Interviewer: The target is the cerebellin 2 precursor: LSLFVFQVLVNIGNHFDLASSIFVAPRKGIYSFSFHVVKVYNRQTIQVSLMQNGYPVISAFAGDQDVTREAASNGVLLHMEREDKVHLKLERGNLMGGWKYSTFSGFLVFPL
The starting antibody Fv, with each chain numbered sequentially: VH: QVQLQQSDAELVKPGASVKISCKASGYTFANDEIHWAKQKPEQGLEWIGYITLGSGTTKYNEKFKGKATLTADKSSSTAYMQLNSLTSEDSAVYFCKRHYEDHWGQGTTLTVSS VL: DIQMTQSPASLSVSVGETVTITCRASENVRRFLAWYQQKQGKSPQLLVYAASTLADGVPSRFSGSGSGTQYSLKINSLQSEDFGSYYCQHESRSPHTFGGGTRLEIK

Co-folded model of the target and the binder:
């Protein structure tokens, strides 16, 4: 399952499509992405993948028998071509969405 | 478990239009893409294009621009492909597929004959 | 458009043999490449994605490899249920073209 982001704080150039929560690279370059996810339910496993062009690149996993608000994060530098797509996919579990819990960030590090 | 159910086979006359549906059961997300492919009998697969459910954004294989129109209804988790100005070359099985998971519809057979 | 040249177009082999199917892309597809199996009258089923990652439930006798413009699907110790058609598809950029297919037949 794919992750949907509720609130956008910064979207310079509108390269993050608000309706789909997909980032589309406006140019070739090296991009940085990071995400931080918080699980909702006790004894629930969460797994989130960062997807490039529909294929998983990196993932984060959290699971605990006793903790309901555990978090996982991961980050990566990606070589992207113009029009490549990046988004988060919720592979397992439920995320703590809305105000100030789960986040997804990205920026162009170096144009090529 | 997400499954895709396509509409029934169609027998139509040249010049007509047809609208094939692809309904996703289960939970769908705004960044889900529904892709479409064409397969003529005993032949290979051709990619037609996709629609992103949350935005309605489409991408088309240039070969199918003007022939195919992709739409979606988020509230029912259903994607549609309309094929216009049908000829015998449009006779094929058409598949939908949910891009971020390996779930294909069962296929919809279209037969265009006079 | 990126052209996908798949070979061989057909292959007649016996159970227990090892088979390799190749796809050549007209430009680098950066391992955004999938392999599908299609049985007669059925929908395609994913075997491999990201060039070399097996899809869930796919037997380990299947393997994918390659990078850049050259990719392969290998089937070790062919089983009777492996006969059918095989397709590669890239997703490096639009359009997401398929290879021409390989029909794998029992000898």
């Amino acid at each position: 399952l794919s992750l949907f982001v509720f609130q956008v704080l910064v979207n310079i150039g509108n390269h993050f499509d608000l309706a789909s929560s997909i980032f589309v690279a406006p140019r070739k370059g090296i991009y940085s992405f990071s995400f931080h996810v918080v699980k909702v339910y006790n004894r629930q496993t969460i797994q989130v993948s960062l997807m490039q062009n529909g294929y998983p690149v990196i993932s984060a996993f959290a699971g605990d028998q006793d903790v309901t608000r555990e978090a996982a994060s991961n980050g990566v530098l990606l070589h992207m071509e113009r029009e490549d797509k990046v988004h988060l996919k919720l592979e397992r579990g439920n995320l703590m969405g809305g105000w100030k819990y789960s986040t997804f960030s990205g920026f162009l590090v170096f144009p090529l | 478990q997400v499954q895709l159910q396509q509409s029934d086979a169609e027998l139509v006359k040249p010049g007509a239009s047809v609208k094939i549906s692809c309904k996703a059961s289960g939970y769908t997300f705004a960044n889900d893409e529904i892709h479409w492919a064409k397969q003529k009998p005993e032949q290979g697969l051709e990619w037609i294009g996709y629609i992103t459910l949350g935005s309605g954004t489409t991408k088309y294989n240039e070969k199918f621009k003007g022939k195919a129109t992709l739409t979606a209804d988020k509230s029912s988790s259903t994607a549609y492909m309309q094929l216009n100005s049908l000829t015998s070359e449009d006779s094929a099985v058409y598949f939908c597929k949910r891009h971020y998971e390996d779930h294909w519809g069962q296929g919809t057979t279209l037969t265009v004959s006079s | 458009d990126i052209q996908m040249t798949q070979s061989p177009a057909s292959l007649s082999v016996s159970v227990g043999e090892t088979v390799t199917i190749t796809c050549r892309a007209s430009e680098n597809v950066r391992r955004f490449l999938a392999w599908y199996q299609q049985k007669q009258g059925k929908s395609p089923q994913l075997l491999v994605y990201a060039a070399s990652t097996l899809a869930d439930g796919v037997p380990s006798r299947f393997s994918g490899s390659g990078s850049g413009t050259q990719y392969s699907l290998k089937i070790n110790s062919l089983q009777s249920e492996d006969f059918g058609s095989y397709y590669c598809q890239h997703e490096s950029r639009s359009p997401h073209t398929f290879g021409g297919g390989t029909r794998l037949e029992i000898k």

Designer: The structures are computed, so every effect on binding is a prediction rather than a measurement.

Interviewer: What happens with E91→Q and S92→R in light CDR3?

Designer: The variant is predicted to bind far worse. In the starting design, our reference, E91 hydrogen-bonds to target Y55 and S92 grazes target N53 and D84. Arginine may be too bulky there, but the variant has no reliable pose to check.

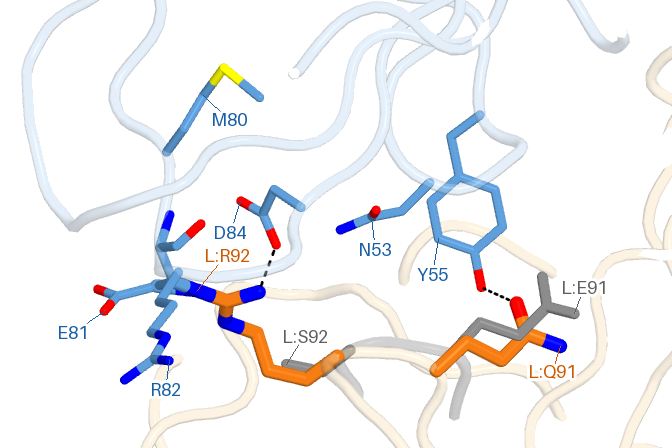
Light E91→Q and S92→R near target N53, Y55 and D84, with old side chains gray, new ones orange and target residues blue. Throughout, dashed lines are the polar contacts of just the one model drawn; only those that persist from model to model count as bonds in the text.

Interviewer: And heavy F29→L and A30→T in CDR1, with G54→R in CDR2?

Designer: That is a poorer predicted binder. In the reference, F29 lies against target L1 and S2, A30 against F4 and S20, and heavy G54 skims A19. The variant's placement is uncertain, leaving the cause open.

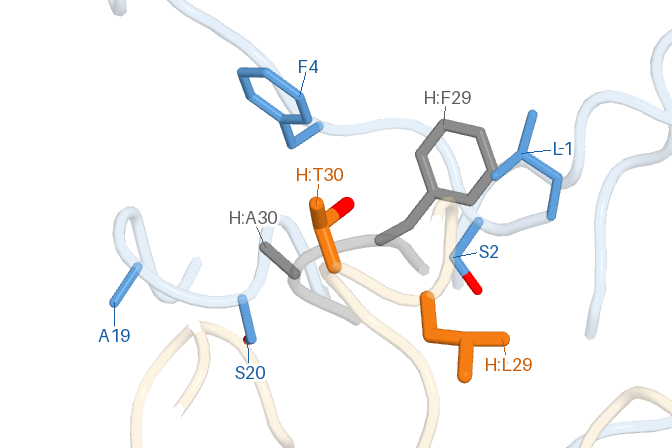
Heavy F29→L and A30→T beside target L1, S2, F4 and S20.

Interviewer: What about heavy F29→H, heavy E101→W in CDR3 and light framework Y49→I?

Designer: Predicted binding is about unchanged. Histidine keeps phenylalanine's contacts, reaches target L3 and hydrogen-bonds to the S2 backbone. Tryptophan trades glutamate's backbone hydrogen bond to target L1 for packing, and I49 still meets target P56. Gains and losses may cancel, and the reference stays.

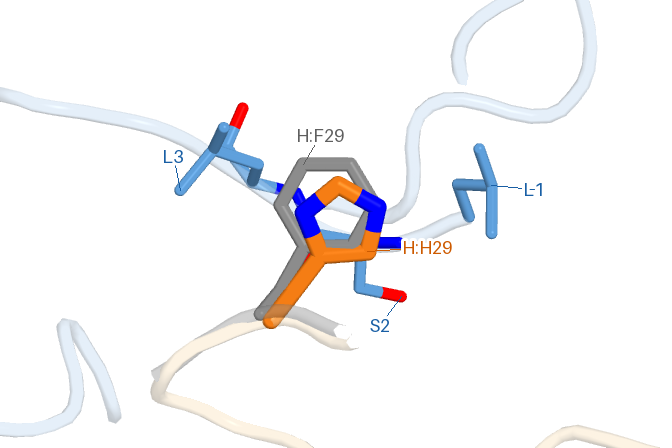
Heavy F29→H beside target L1, S2 and L3.

Interviewer: How does heavy G54→D fare with light S92→G and, in light CDR1, F32→W?

Designer: It is expected to be a much weaker binder. F32 sits against target Q52, N53 and Y55, where a larger ring might not fit. Without a dependable pose, the other mutations remain equally suspect.

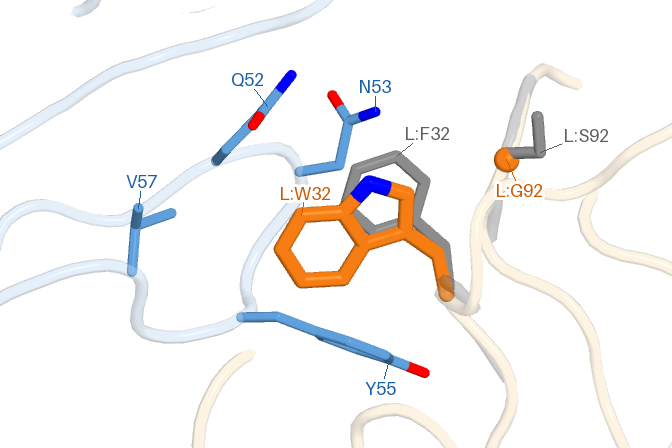
Light F32→W and S92→G, laid onto the reference pose, near target Q52, N53 and Y55.

Interviewer: Suppose heavy F29→L comes with R98→P and Y100→F in heavy CDR3?

Designer: They are predicted to destabilize the complex, and no clear pose emerges. Y100 contacts target G54, H87 and K89 and hydrogen-bonds to H87, which phenylalanine's side chain cannot do. R98 has no steady target contact, though proline could distort its loop.

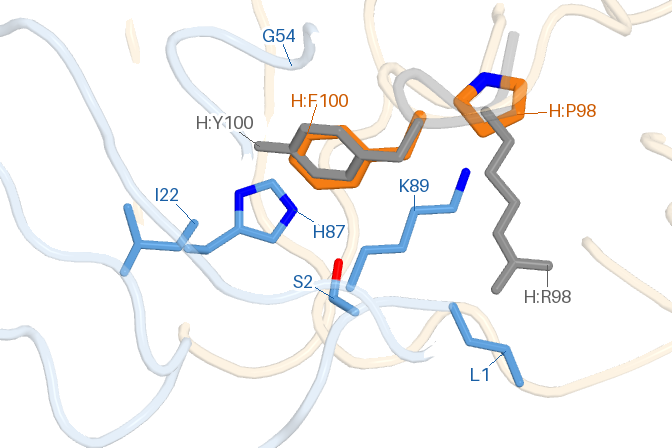
Heavy Y100→F and R98→P with target G54, H87 and K89.

Interviewer: What comes of heavy F29→Q and N31→Y, both in CDR1?

Designer: The pair gives a better predicted binder and becomes the reference. Q29 leaves target L1 and hydrogen-bonds to the L3 backbone. Y31 gives up asparagine's hydrogen bonds to target S2, L3 and H87, but pairs backbone to backbone with S20 and rests on I22, H87 and K89. That broad ring contact may outweigh the losses, which include heavy A30's contact with target F4.

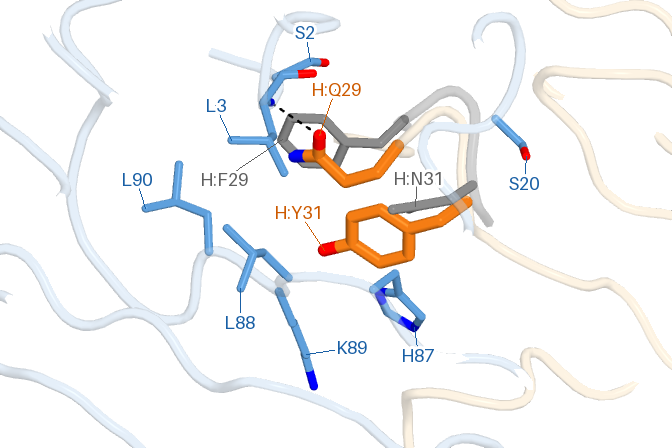
Heavy F29→Q and N31→Y with target L3, S20, H87 and K89.

Interviewer: Next, heavy E33→D in CDR1, light A50→L in CDR2 and light E91→Q?

Designer: The variant is predicted to bind about as well, so the reference holds. D33 keeps the salt bridge to target K85, L50 packs on Y55 as alanine does, and Q91 retains the hydrogen bond to Y55. Light 91 apparently needs no charge, which points toward S92→R in the first round.

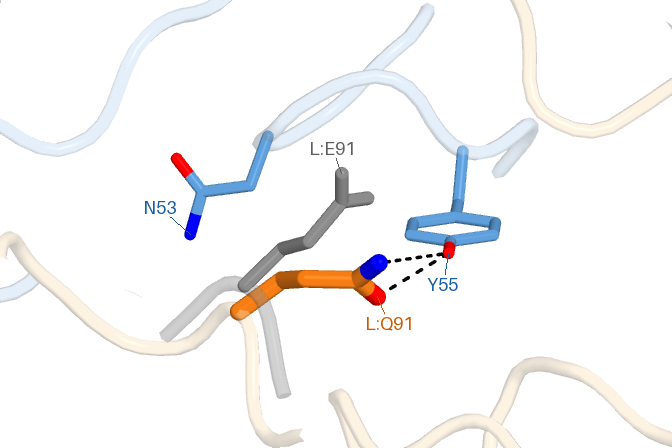
Light E91→Q beside target N53 and Y55.

Interviewer: And heavy G54→S and S55→G in CDR2, with light A34→G in CDR1?

Designer: These are predicted to destabilize the complex severely. The heavy pair only brushes the target loop around D17, A19 and S20, and light A34 grazes Y55. Such faint contacts don't explain it, and the pose is unresolved. Moving glycines may alter loop shape.

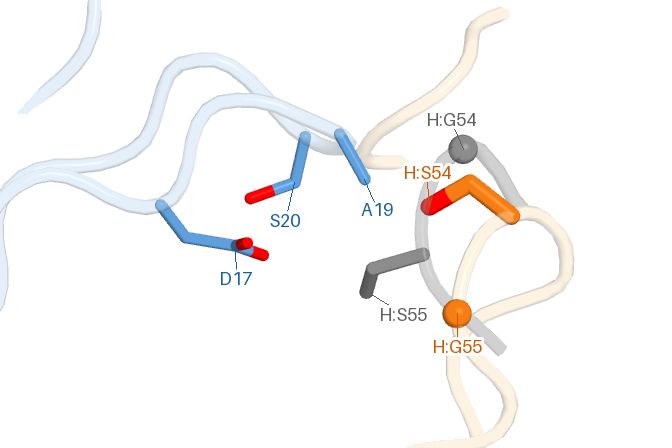
Heavy G54→S and S55→G near target D17, A19 and S20.

Interviewer: What about heavy Q29→L with light L33→P, each in its CDR1?

Designer: This is a far poorer predicted binder, with no trustworthy pose. Leucine lacks the amide that Q29 can offer the target L3 backbone. Light L33 hardly reaches target Y55, but proline could disrupt the loop carrying light R30 and F32.

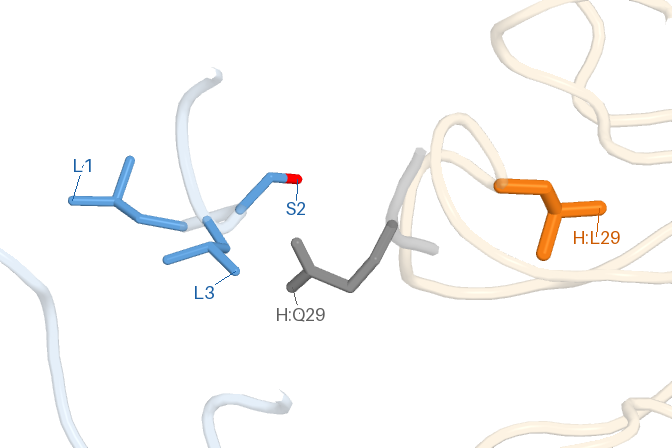
Heavy Q29→L, laid onto the reference pose, near target L1, S2 and L3.

Interviewer: Then heavy Q29→N with light Y49→L?

Designer: Expect a weaker binder. Asparagine, one carbon shorter, loses the hydrogen bond to target L3 and only skims L1 and S2. Light 49 shifts from target P56 to Y55. Either change could contribute.

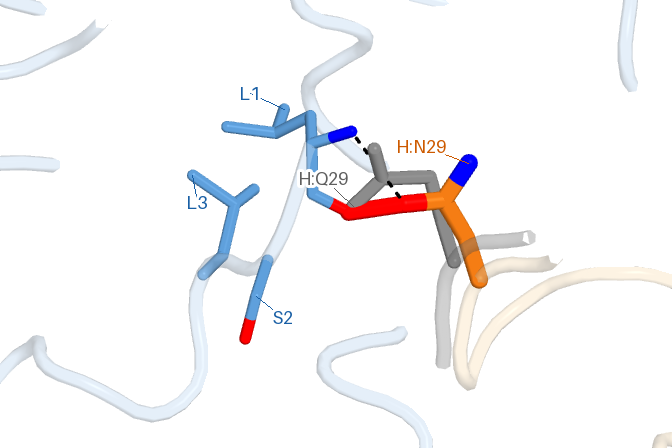
Heavy Q29→N beside target L1, S2 and L3.

Interviewer: How about two lysines, heavy Y100→K and light R30→K in CDR1?

Designer: The variant is predicted to bind much worse and cannot be placed confidently. Heavy 100 loses the ring that meets target G54 and H87. Light R30 lies against target E81 and forms a salt bridge with D84. Lysine keeps the charge but lacks arginine's flat, multiply hydrogen-bonding tip.

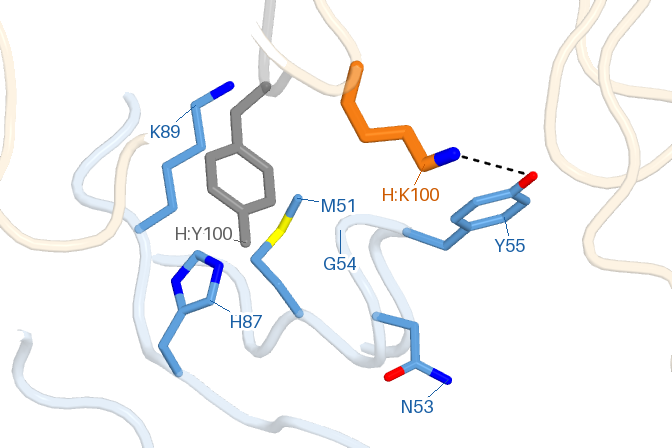
Heavy Y100→K near target G54, H87 and K89.

Interviewer: What follows from heavy E33→D with light F32→Y and A34→V?

Designer: Together they are predicted to stabilize the complex, making a new reference. Y32 loses target Q52 but still packs on N53 and Y55 and gains a hydrogen bond to N53, plausibly through its hydroxyl. D33 keeps the K85 salt bridge, and V34 stays marginal. Heavy Y100 and light Y49 also settle onto target Y55, with Y100 no longer packing on H87. No mutation can take sole credit.

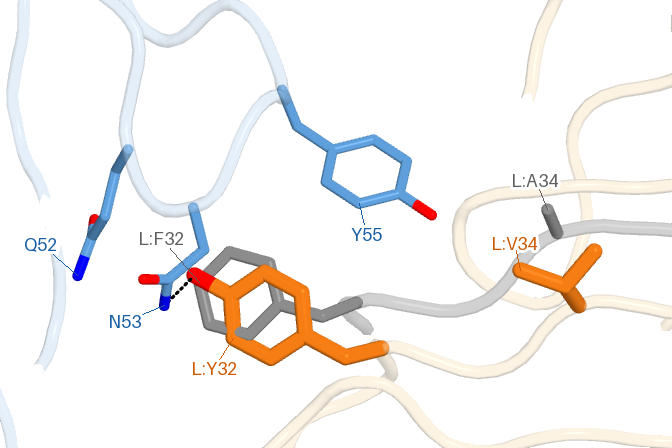
Light F32→Y and A34→V with target Q52, N53 and Y55.

Interviewer: And heavy Y31→D with light R30→K and A50→I?

Designer: A much weaker binder is expected. Aspartate cannot cover target I22, H87 and K89 as tyrosine does, and the D84 salt bridge is again at risk. Light A50 only grazes target Y55. With the pose uncertain, these effects are inseparable.

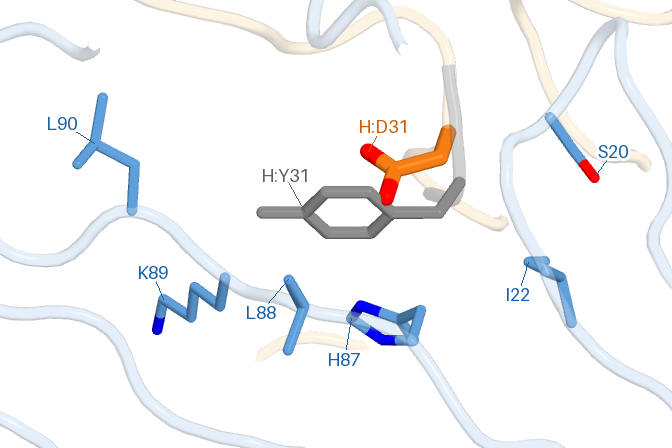
Heavy Y31→D, laid onto the reference pose, near target I22, H87 and K89.

Interviewer: What does heavy A30→P do alongside light A50→L?

Designer: That variant is predicted to bind better and takes over as the reference. Proline keeps alanine's contact with target S20 and may stiffen CDR1. Leucine turns a glancing touch on target Y55 into real packing. It also appears in an earlier neutral round, so any benefit may depend on context.

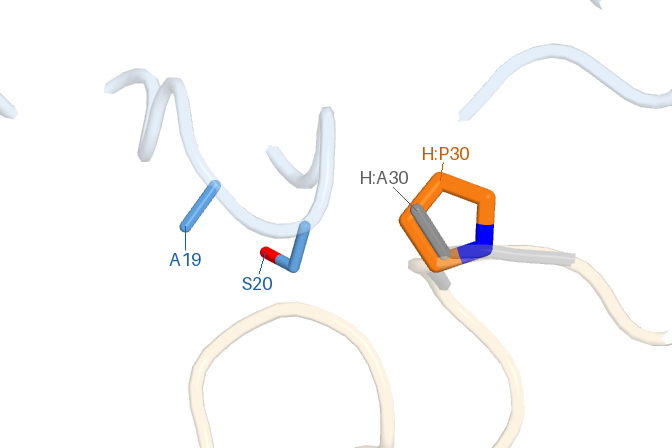
Heavy A30→P beside target A19 and S20.

Interviewer: Now heavy Y27→F and D33→M in CDR1, with light R30→K?

Designer: They make a far poorer predicted binder, without a settled pose. Y27 rests on target L1, which phenylalanine might manage too. Uncharged methionine cannot form the salt bridge to K85, and lysine may serve D84 poorly, so both charge pairs could suffer.

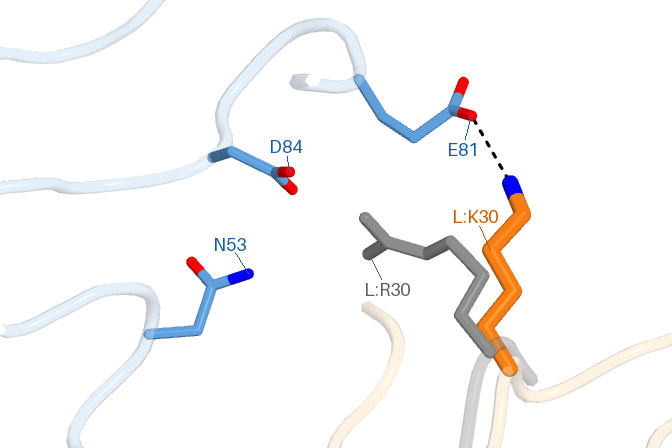
Light R30→K near target N53, E81 and D84.

Interviewer: What of heavy S55→T with light Y49→I?

Designer: The pair is predicted to destabilize the complex. Threonine packs on target A19 and S20, which serine only brushes, but heavy Y31 loses its backbone bond to S20. The extra methyl may disturb that pairing. I49 still contacts target Y55, though without an aromatic ring.

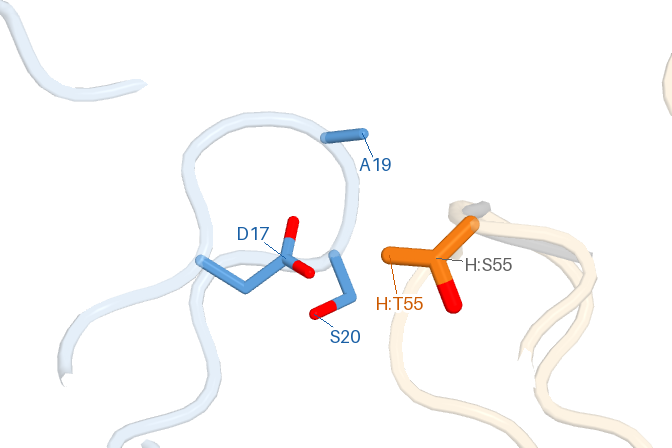
Heavy S55→T beside target D17, A19 and S20.

Interviewer: And heavy Y31→R with light R30→G and Y32→F?

Designer: The prediction is for far worse binding, with no credible pose. Glycine removes the side chain that pairs with target D84, phenylalanine drops the hydroxyl available to N53, and arginine replaces the ring lying on I22, H87 and K89.

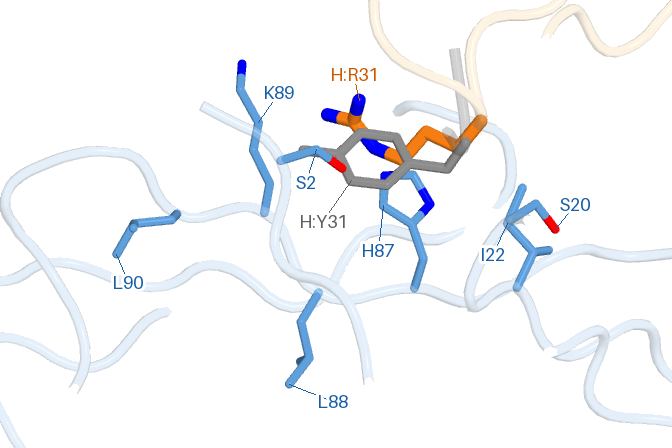
Heavy Y31→R near target I22, H87 and K89.

Interviewer: What if heavy Y31→R comes with heavy S55→N?

Designer: This is expected to be a much weaker binder. R31 still meets target I22 and H87, but loses the K89 contact and the S20 backbone bond, perhaps repelled by K89's positive charge. N55 gains a hydrogen bond to target D17, apparently too little to compensate.

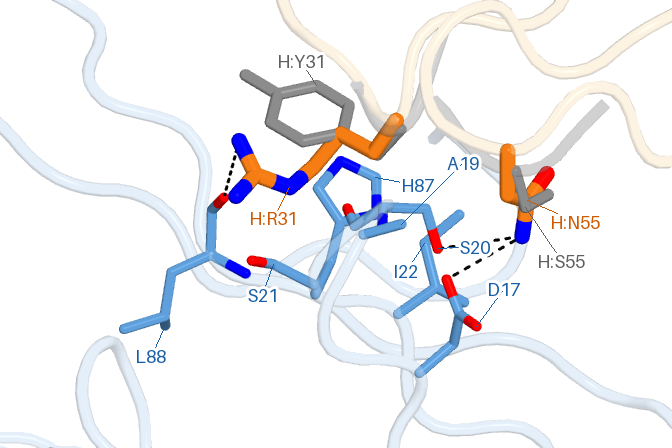
Heavy Y31→R and S55→N with target D17, S20, I22 and H87.

Interviewer: Which design comes out on top?

Designer: The reference carrying heavy F29→Q, A30→P, N31→Y and E33→D with light F32→Y, A34→V and A50→L. It is predicted to bind far better than the start, with a confidently modeled interface.

Its sequence is: VH: QVQLQQSDAELVKPGASVKISCKASGYTQPYDDIHWAKQKPEQGLEWIGYITLGSGTTKYNEKFKGKATLTADKSSSTAYMQLNSLTSEDSAVYFCKRHYEDHWGQGTTLTVSS VL: DIQMTQSPASLSVSVGETVTITCRASENVRRYLVWYQQKQGKSPQLLVYLASTLADGVPSRFSGSGSGTQYSLKINSLQSEDFGSYYCQHESRSPHTFGGGTRLEIK

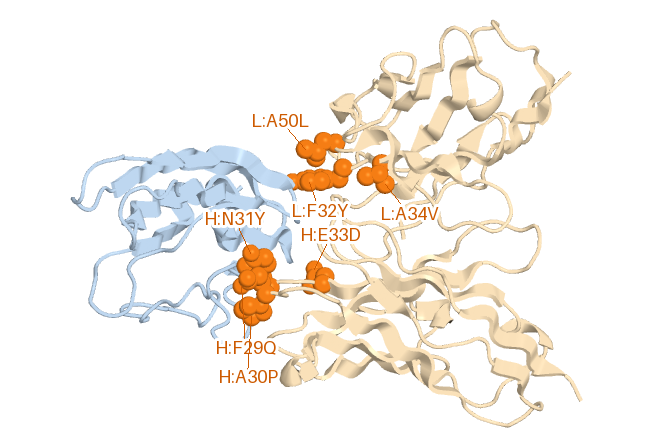
The final complex, with the target pale blue, the binder pale orange and side chains that differ from the start as orange spheres.

Interviewer: So what does this target want from a binder?

Designer: The predictions favor surrounding target Y55 with aromatic and nonpolar side chains: heavy Y100 and light Y32, Y49 and L50. Hydrogen bonds complete that patch, from light Y32 to target N53 and from a glutamate or glutamine at light 91 to Y55. They also favor tyrosine at heavy 31, covering target I22, H87 and K89 while its backbone pairs with S20, beside proline at heavy 30.

Complementary charges matter in the final model too. Target K85 takes an acid at heavy 33 and a hydrogen bond from heavy Y50. Heavy E101 pairs with target K89, heavy K59 with E83, and light R30 with D84.

The predictions disfavor charge at heavy 31, leucine at heavy 29, and replacing light R30 or S92 or heavy G54, S55 or Y100. Those mutations always come with others, so each warning is an inference.